# A minibinder at the sheet edge of an OmpA family protein

The surface covered by this 70-residue minibinder was a β-sheet edge and the neighbouring helical face of an OmpA family protein from Gammaproteobacteria. All structures and binding effects described here were computed, not measured.

Target sequence: LKTEGQGQLSAIAGKLLSPPNIGKIIIAGHADQLGDPQSNMQVSKQRAQTIKTYLVGKGVPAELVDAVGEGSEKPLVKCDMQQPRAQLIQCLEPNRRVEIEVRALN

Starting binder: QLRPFTVLFILYEDPKAEYYDPDFPFGEVEVRAPGEKHSYYNPRKPKNLEELARILREDTLKAREVLAND

Computed backbone of the complex, before any changes:
């Protein structure tokens, strides 16, 4: 390959192999709908902060990481609230989560 | 100008993990990409939070190296 062709292939491979253009990491905590809204917000925020503290402690630059709580406002799954409680708890399990969004630089 | 997101990692709570460590009640990590043609970041799927932390640390360092060499 010519030197110029190798440069173009390296740039393409870099994008495909993800040398990342990481500009921001947003950690969002989520709760299910079973608790009251204030408790859900507090728990979701605490879960996000726990993950942030862990990542920063492992060497992820703190200035890139933000932690927020979403309470139960953004469910991943919707469940029939009329079903028996044990089944409802199981249906709602995926809503109890932390989402870590990696945003690219422009 | 930051884009809304490139990759989304989801850590689900897991009752088994919560039973053994209530401070770290998370099981497997799911990876969701917004669409392969529109993503500039395609990490390996981590098995757990520790591997995710290592991936993110490595990839932030790699990004700085690529930009410095341009």
């Amino acid at each position: 390959l010519k030197t110029e062709g190798q440069g173009q292939l390296s740039a393409i491979a870099g994008k495909l192999l993800s040398p990342p253009n990481i500009g921001k990491i947003i950690i969002a905590g989520h709760a299910d709908q079973l608790g009251d809204p204030q408790s859900n917000m507090q728990v979701s925020k605490q879960r996000a902060q726990t993950i942030k503290t862990y990542l920063v402690g492992k060497g992820v630059p703190a200035e890139l990481v933000d932690a927020v709580g979403e309470g139960s406002e953004k469910p991943l799954v919707k469940c029939d609230m009329q079903q028996p409680r044990a089944q409802l708890i199981q249906c709602l399990e995926p809503n109890r989560r932390v989402e870590i969004e990696v945003r690219a630089l422009n | 100008q930051l884009r809304p997101f490139t990759v989304l990692f989801i850590l689900y709570e897991d009752p088994k993990a919560e039973y053994y460590d209530p401070d770290f009640p998370f099981g497997e990590v799911e990876v969701r990409a917004p669409g392969e043609k529109h993503s500039y970041y395609n990490p390996r799927k981590p098995k757990n939070l520790e591997e995710l932390a290592r991936i993110l640390r490595e990839d932030t360092l790699k990004a700085r190296e690529v930009l410095a060499n341009d």

The binder's first strand paired with the target's sheet through backbone hydrogen bonds, and its E13 formed salt bridges with target R47 and R96. Its loop residues F24 and F26 and its second helix covered the nonpolar surface around target I51, Y54 and L55. Each step mutated the template, the best design so far, and only improvements were carried forward.

## Step 1: A53I

Predicted binding after A53I was much weaker. In the second helix, A53 had rested against target Y54 and K58; the variant could not be placed reliably. A branched side chain was probably too bulky for this close approach.

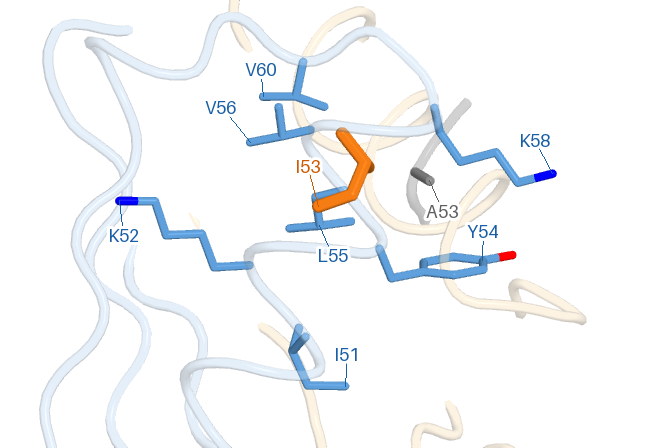
A53I laid onto the earlier pose, with the old side chain gray, the new one orange, and target residues including Y54 and K58 blue. Only one of the repeated predictions is pictured each time, with dashes for its possible hydrogen bonds; the description keeps to bonds found in a majority of the models.

## Step 2: L8W, L49W and T60G

The prediction for L8W, L49W and T60G was roughly flat binding. Strand residue 8 kept target E101 but lost E99. In the helix, W49 retained target I51 and Y54, reached T50 and formed a backbone hydrogen bond to Y54, while G60 gave up target I22, P61 and L64. The pose shifted, and gains may have offset losses.

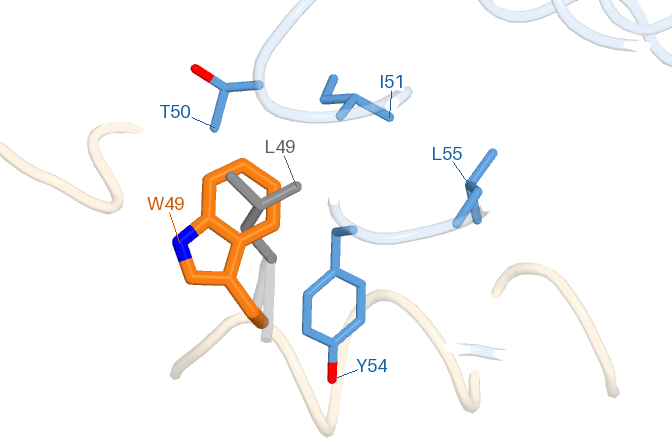
L49W beside target T50, I51, Y54 and L55.

## Step 3: V7L

Introduced into this binder, V7L was a predicted setback. V7 had paired with target V102 through its backbone, and the variant's placement was uncertain. Leucine offers the same backbone groups, so valine's compact, strand-favoring shape may have mattered.

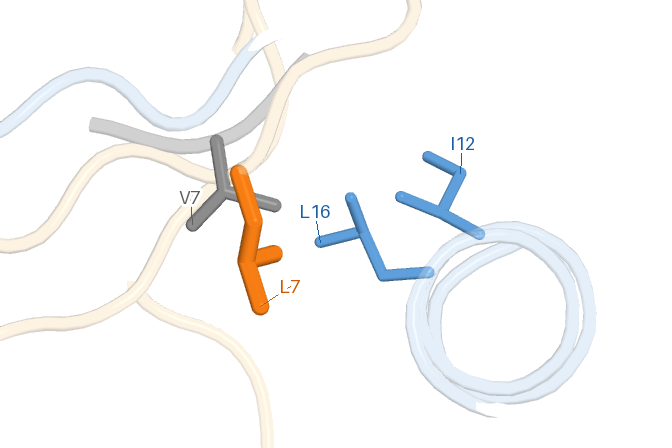
V7L near target I12 and L16.

## Step 4: Y41N and N42H

In the model, Y41N with N42H left the interface about as strong. Neither loop residue had held a steady target contact, and H42 only grazed target A13 in a shifted pose. The loop appeared peripheral to recognition.

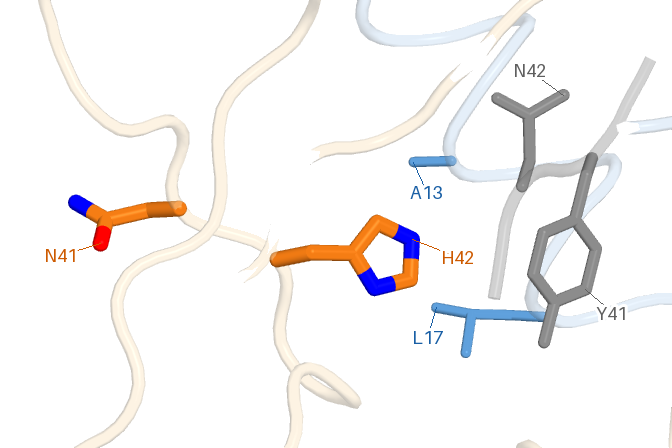
Y41N and N42H with target A13 and L17, the old binder laid onto the new pose.

## Step 5: V66A

Between V66A and the template, the predicted advantage lay heavily with the template. Helix residue V66 had made no steady target contact, yet the variant had no dependable pose. The contacts did not explain this; valine may have supported the binder's own fold.

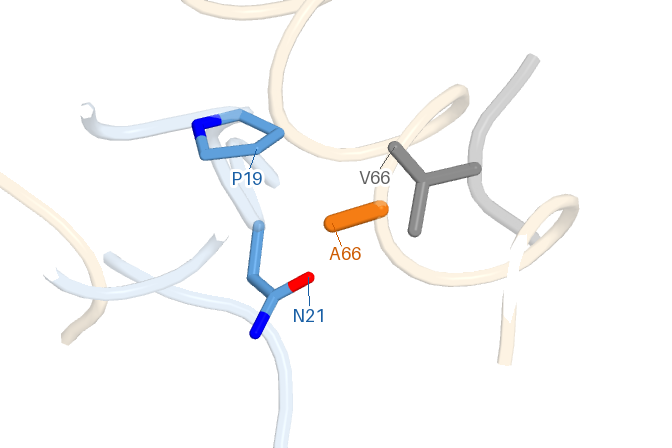
V66A laid onto the earlier pose, near target P19 and N21.

## Step 6: L11Y and F26Y

Modelled binding after L11Y and F26Y was much weaker. Strand residue L11 had touched target I100, and F26 had lain against target R47, I51 and V98. No reliable complex emerged. Extra bulk or buried hydroxyls may have disturbed this largely nonpolar patch, though neither mutation was tested alone.

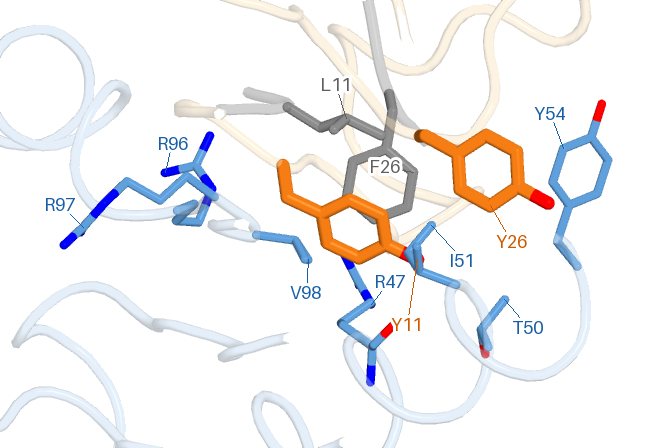
L11Y and F26Y laid onto the earlier pose, near target R47, I51 and V98.

## Step 7: R57E and T60L

For R57E with T60L, predicted binding was sharply up, and the variant became the template. Position 57 lost target G59 without finding a steady partner. As the pose shifted, position 60 exchanged target I22, P61 and L64 for V102. Leucine plausibly suited that nonpolar neighbour better than threonine, although the charge reversal may also have contributed.

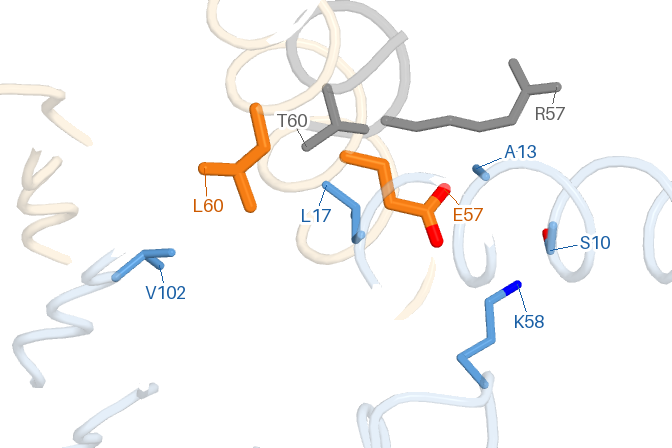
R57E and T60L with target S10, L17, K58 and V102, the old binder laid onto the new pose.

## Step 8: Y19E

Y19E was a predicted improvement and was carried forward. Neither side chain at this first-helix position steadily touched the target. However, neighbouring E18 gained a salt bridge to target R47, and binder E13 settled against the same arginine, suggesting an indirect benefit.

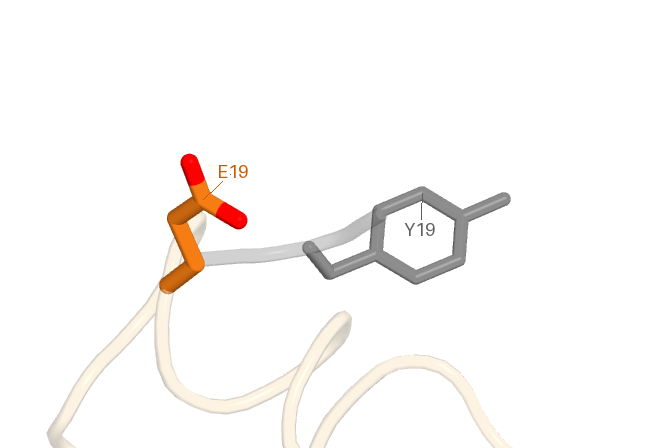
Y19E, the old binder laid onto the new pose, with no target residue close enough to draw.

## Step 9: L8T, E36K and L60F

According to the model, L8T, E36K and L60F strengthened the interface, and all three entered the template. Where L60 had reached only target V102, F60 spanned target L16, V102 and A104. T8 merely brushed the target strand, and loop position 36 remained unengaged. The ring's wider nonpolar coverage was the likeliest cause, though it was not isolated.

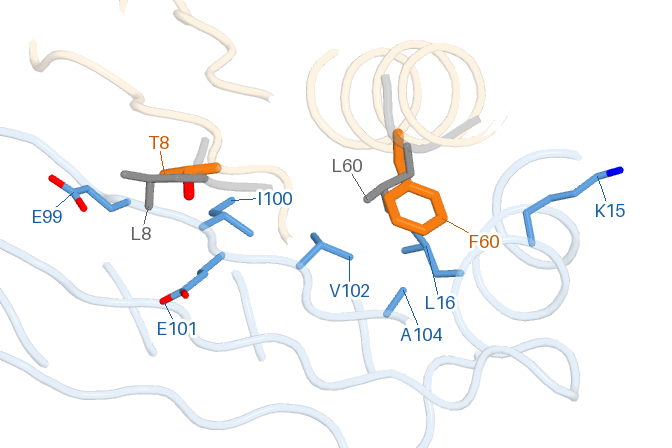
L60F and L8T with target L16, E101, V102 and A104.

## Step 10: Y12H

Y12H against the template was a predicted tie. Strand residue Y12 had leaned on target L76 and P94, which the smaller histidine only skimmed. That packing apparently contributed little.

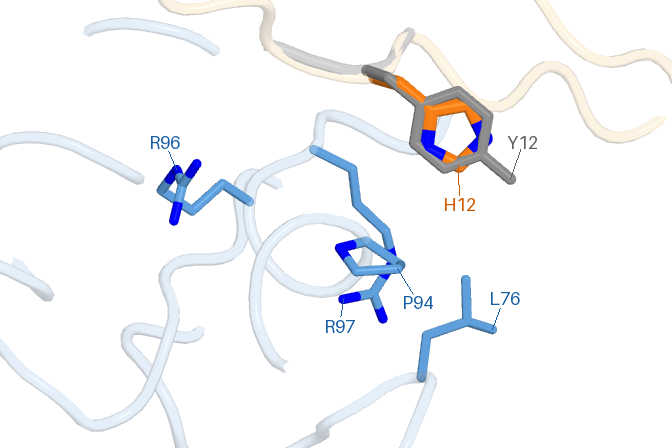
Y12H near target L76, P94, R96 and R97.

## Step 11: P4A, E13I and F60N

Computed binding after P4A, E13I and F60N was much weaker. A4 loosened proline's contact with target L105. I13 kept its backbone bond to target R96 but lost both salt bridges. N60 scarcely reached target V102 and abandoned L16 and A104. Replacing the ring with a small polar group was a plausible cause, but the effects could not be separated.

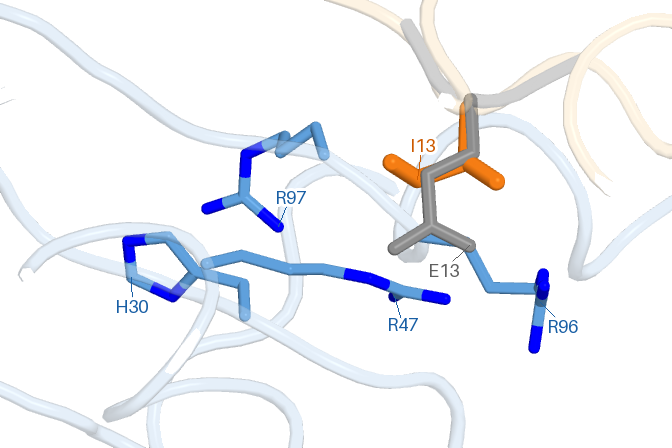
E13I beside target H30, R47, R96 and R97.

## Step 12: Y12E, E13R and L49M

With Y12E, E13R and L49M, predicted binding was far down. E12 no longer lay on target L76 and P94, and M49 kept target Y54 but lost I51. R13 lost all of glutamate's steady contacts, including the backbone bond, probably through repulsion by target R47 and R96.

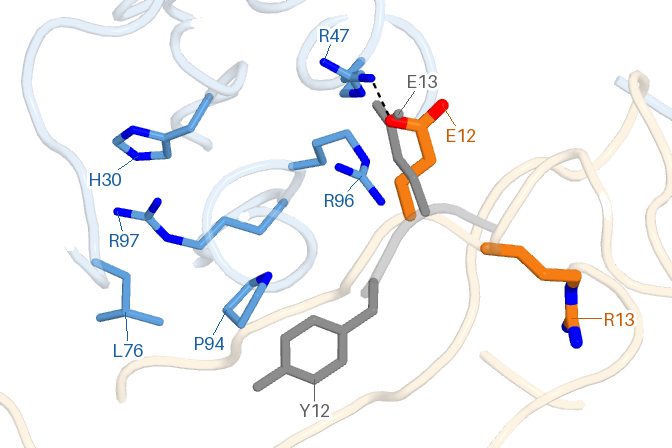
Y12E and E13R with target R47, L76, P94 and R96.

## Step 13: L61Q

Introduced into the template, L61Q was neutral for predicted binding. Helix residue L61 had touched target K15, whereas glutamine only grazed target P20. Binder F60 traded target L16 for P20 and I22, perhaps preserving comparable nonpolar coverage.

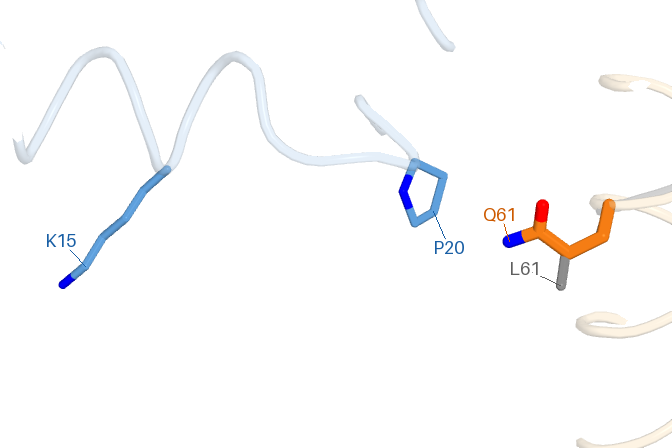
L61Q near target K15 and P20.

## Step 14: L11Q, E50H and L61F

The model indicated that L11Q, E50H and L61F greatly weakened the interface. Q11 lost leucine's packing with target V98 and I100 and its backbone bond to V98, and the strand slipped out of its former register. H50 lost only a marginal contact with target Y54, and F61 still met target K15, so the polar residue at 11 was the chief suspect.

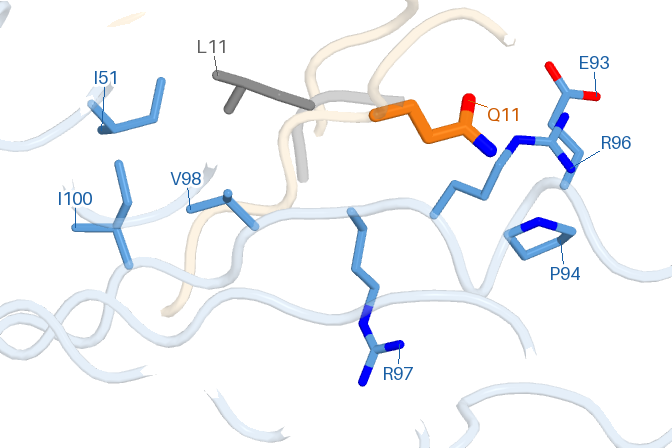
L11Q with target I51, R96, V98 and I100.

## Step 15: R3Q and D23S

Against R3Q with D23S, the template held the predicted advantage. Q3 preserved the backbone bond to target N106, while S23 lost a faint loop contact with target T50. Elsewhere, binder E18 lost its salt bridge to target R47, so removing a nearby negative charge may have unsettled that region.

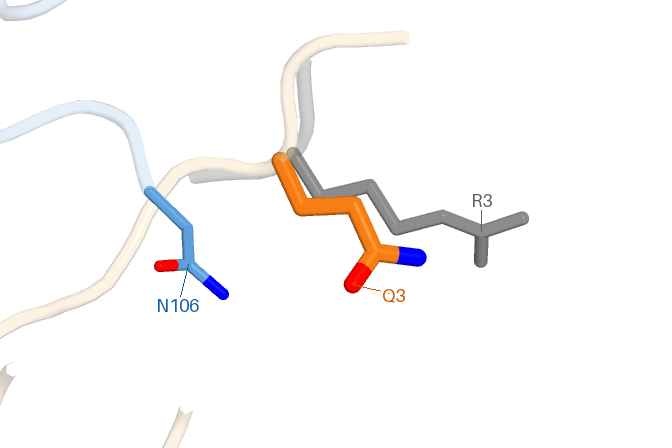
R3Q beside target N106.

## Step 16: T8L, K45P and E57R

Expected binding after T8L, K45P and E57R was much weaker. L8 regained target E101, and loop position 45 stayed unengaged. E57 had by now settled against target A11 and I12; arginine lost both, and binder F60 and L61 lost target L16 and K15, respectively. Repulsion from that lysine may have displaced the helix, or proline may have strained the loop.

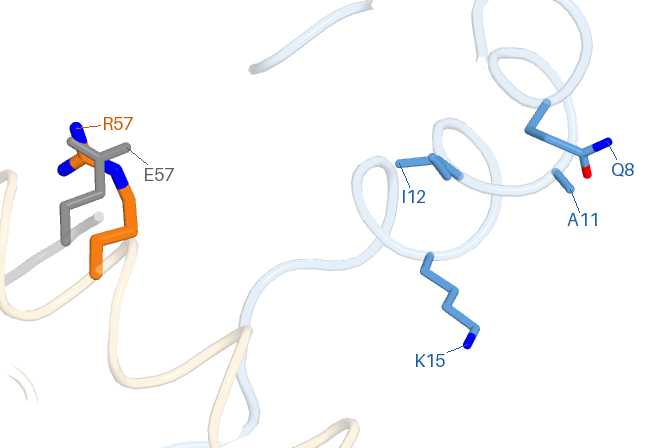
E57R near target Q8, A11, I12 and K15.

## Step 17: Y12M and E13L

For Y12M with E13L, predicted binding was essentially flat. M12 kept target P94 and exchanged L76 for R97. L13 lost both salt bridges but retained the backbone bond and lay against target R47, R96 and R97. Packing along the arginines' aliphatic stems may have compensated for the lost charge pairing.

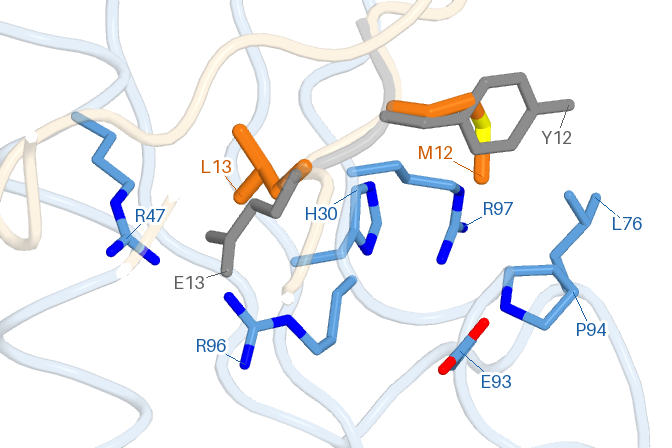
Y12M and E13L with target R47, P94, R96 and R97.

## Step 18: F5Y, L11E and E50P

Together, F5Y, L11E and E50P were a severe predicted setback. F5 had lain along target A104 to N106, L11 had covered target V98 and I100, and E50 had just brushed target Y54. The variant gave no trustworthy pose. A charge on the nonpolar patch or a proline within the helix could each have been responsible.

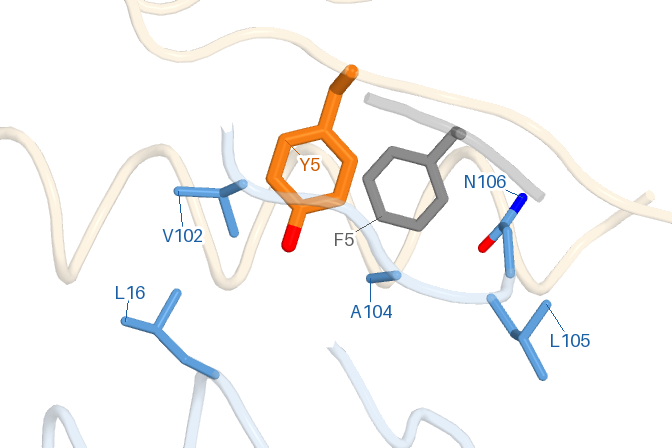
F5Y laid onto the earlier pose, near target L16, A104, L105 and N106.

## The resulting design

The best design came from step 9 and carried L8T, Y19E, E36K, R57E and T60F. Its interface was modelled with confidence, and its predicted binding far exceeded that of the start.

Final sequence: QLRPFTVTFILYEDPKAEEYDPDFPFGEVEVRAPGKKHSYYNPRKPKNLEELARILEEDFLKAREVLAND

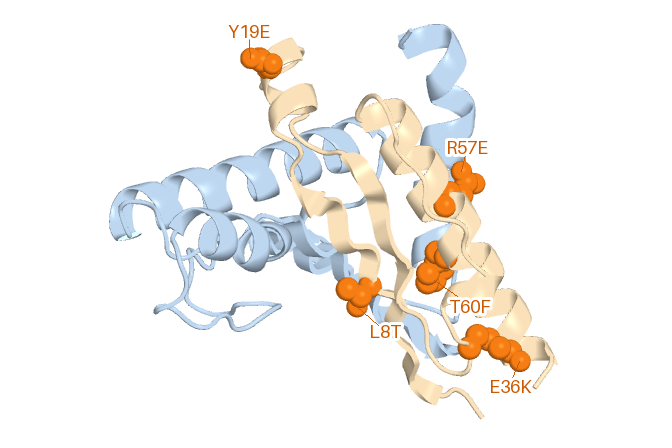
The final complex, with the target pale blue, the binder pale orange and side chains that differ from the start as orange spheres.

## What this target wants from a binder

The predictions favored a strand whose positions 3, 5, 7, 9, 11 and 13 paired with the target backbone from N106 back to R96. Valine was preferred to leucine at 7, and binder L11 and F26 supplied nonpolar cover around target V98. Glutamate at 13 suited target R47 and R96, although leucine served alongside M12. On the second helix, the favored combination was a small residue at 53, glutamate at 57 and a large hydrophobe at 60, facing target L16, V102 and A104. Binder positions 12, 41, 42 and 61 tolerated some change.

The predictions disfavored bulk at 53 and variants with a polar or charged residue at 11, arginine at 13 or asparagine at 60. They also favored glutamate at 19 and valine at 66, so positions without steady target contacts could not be assumed free to vary.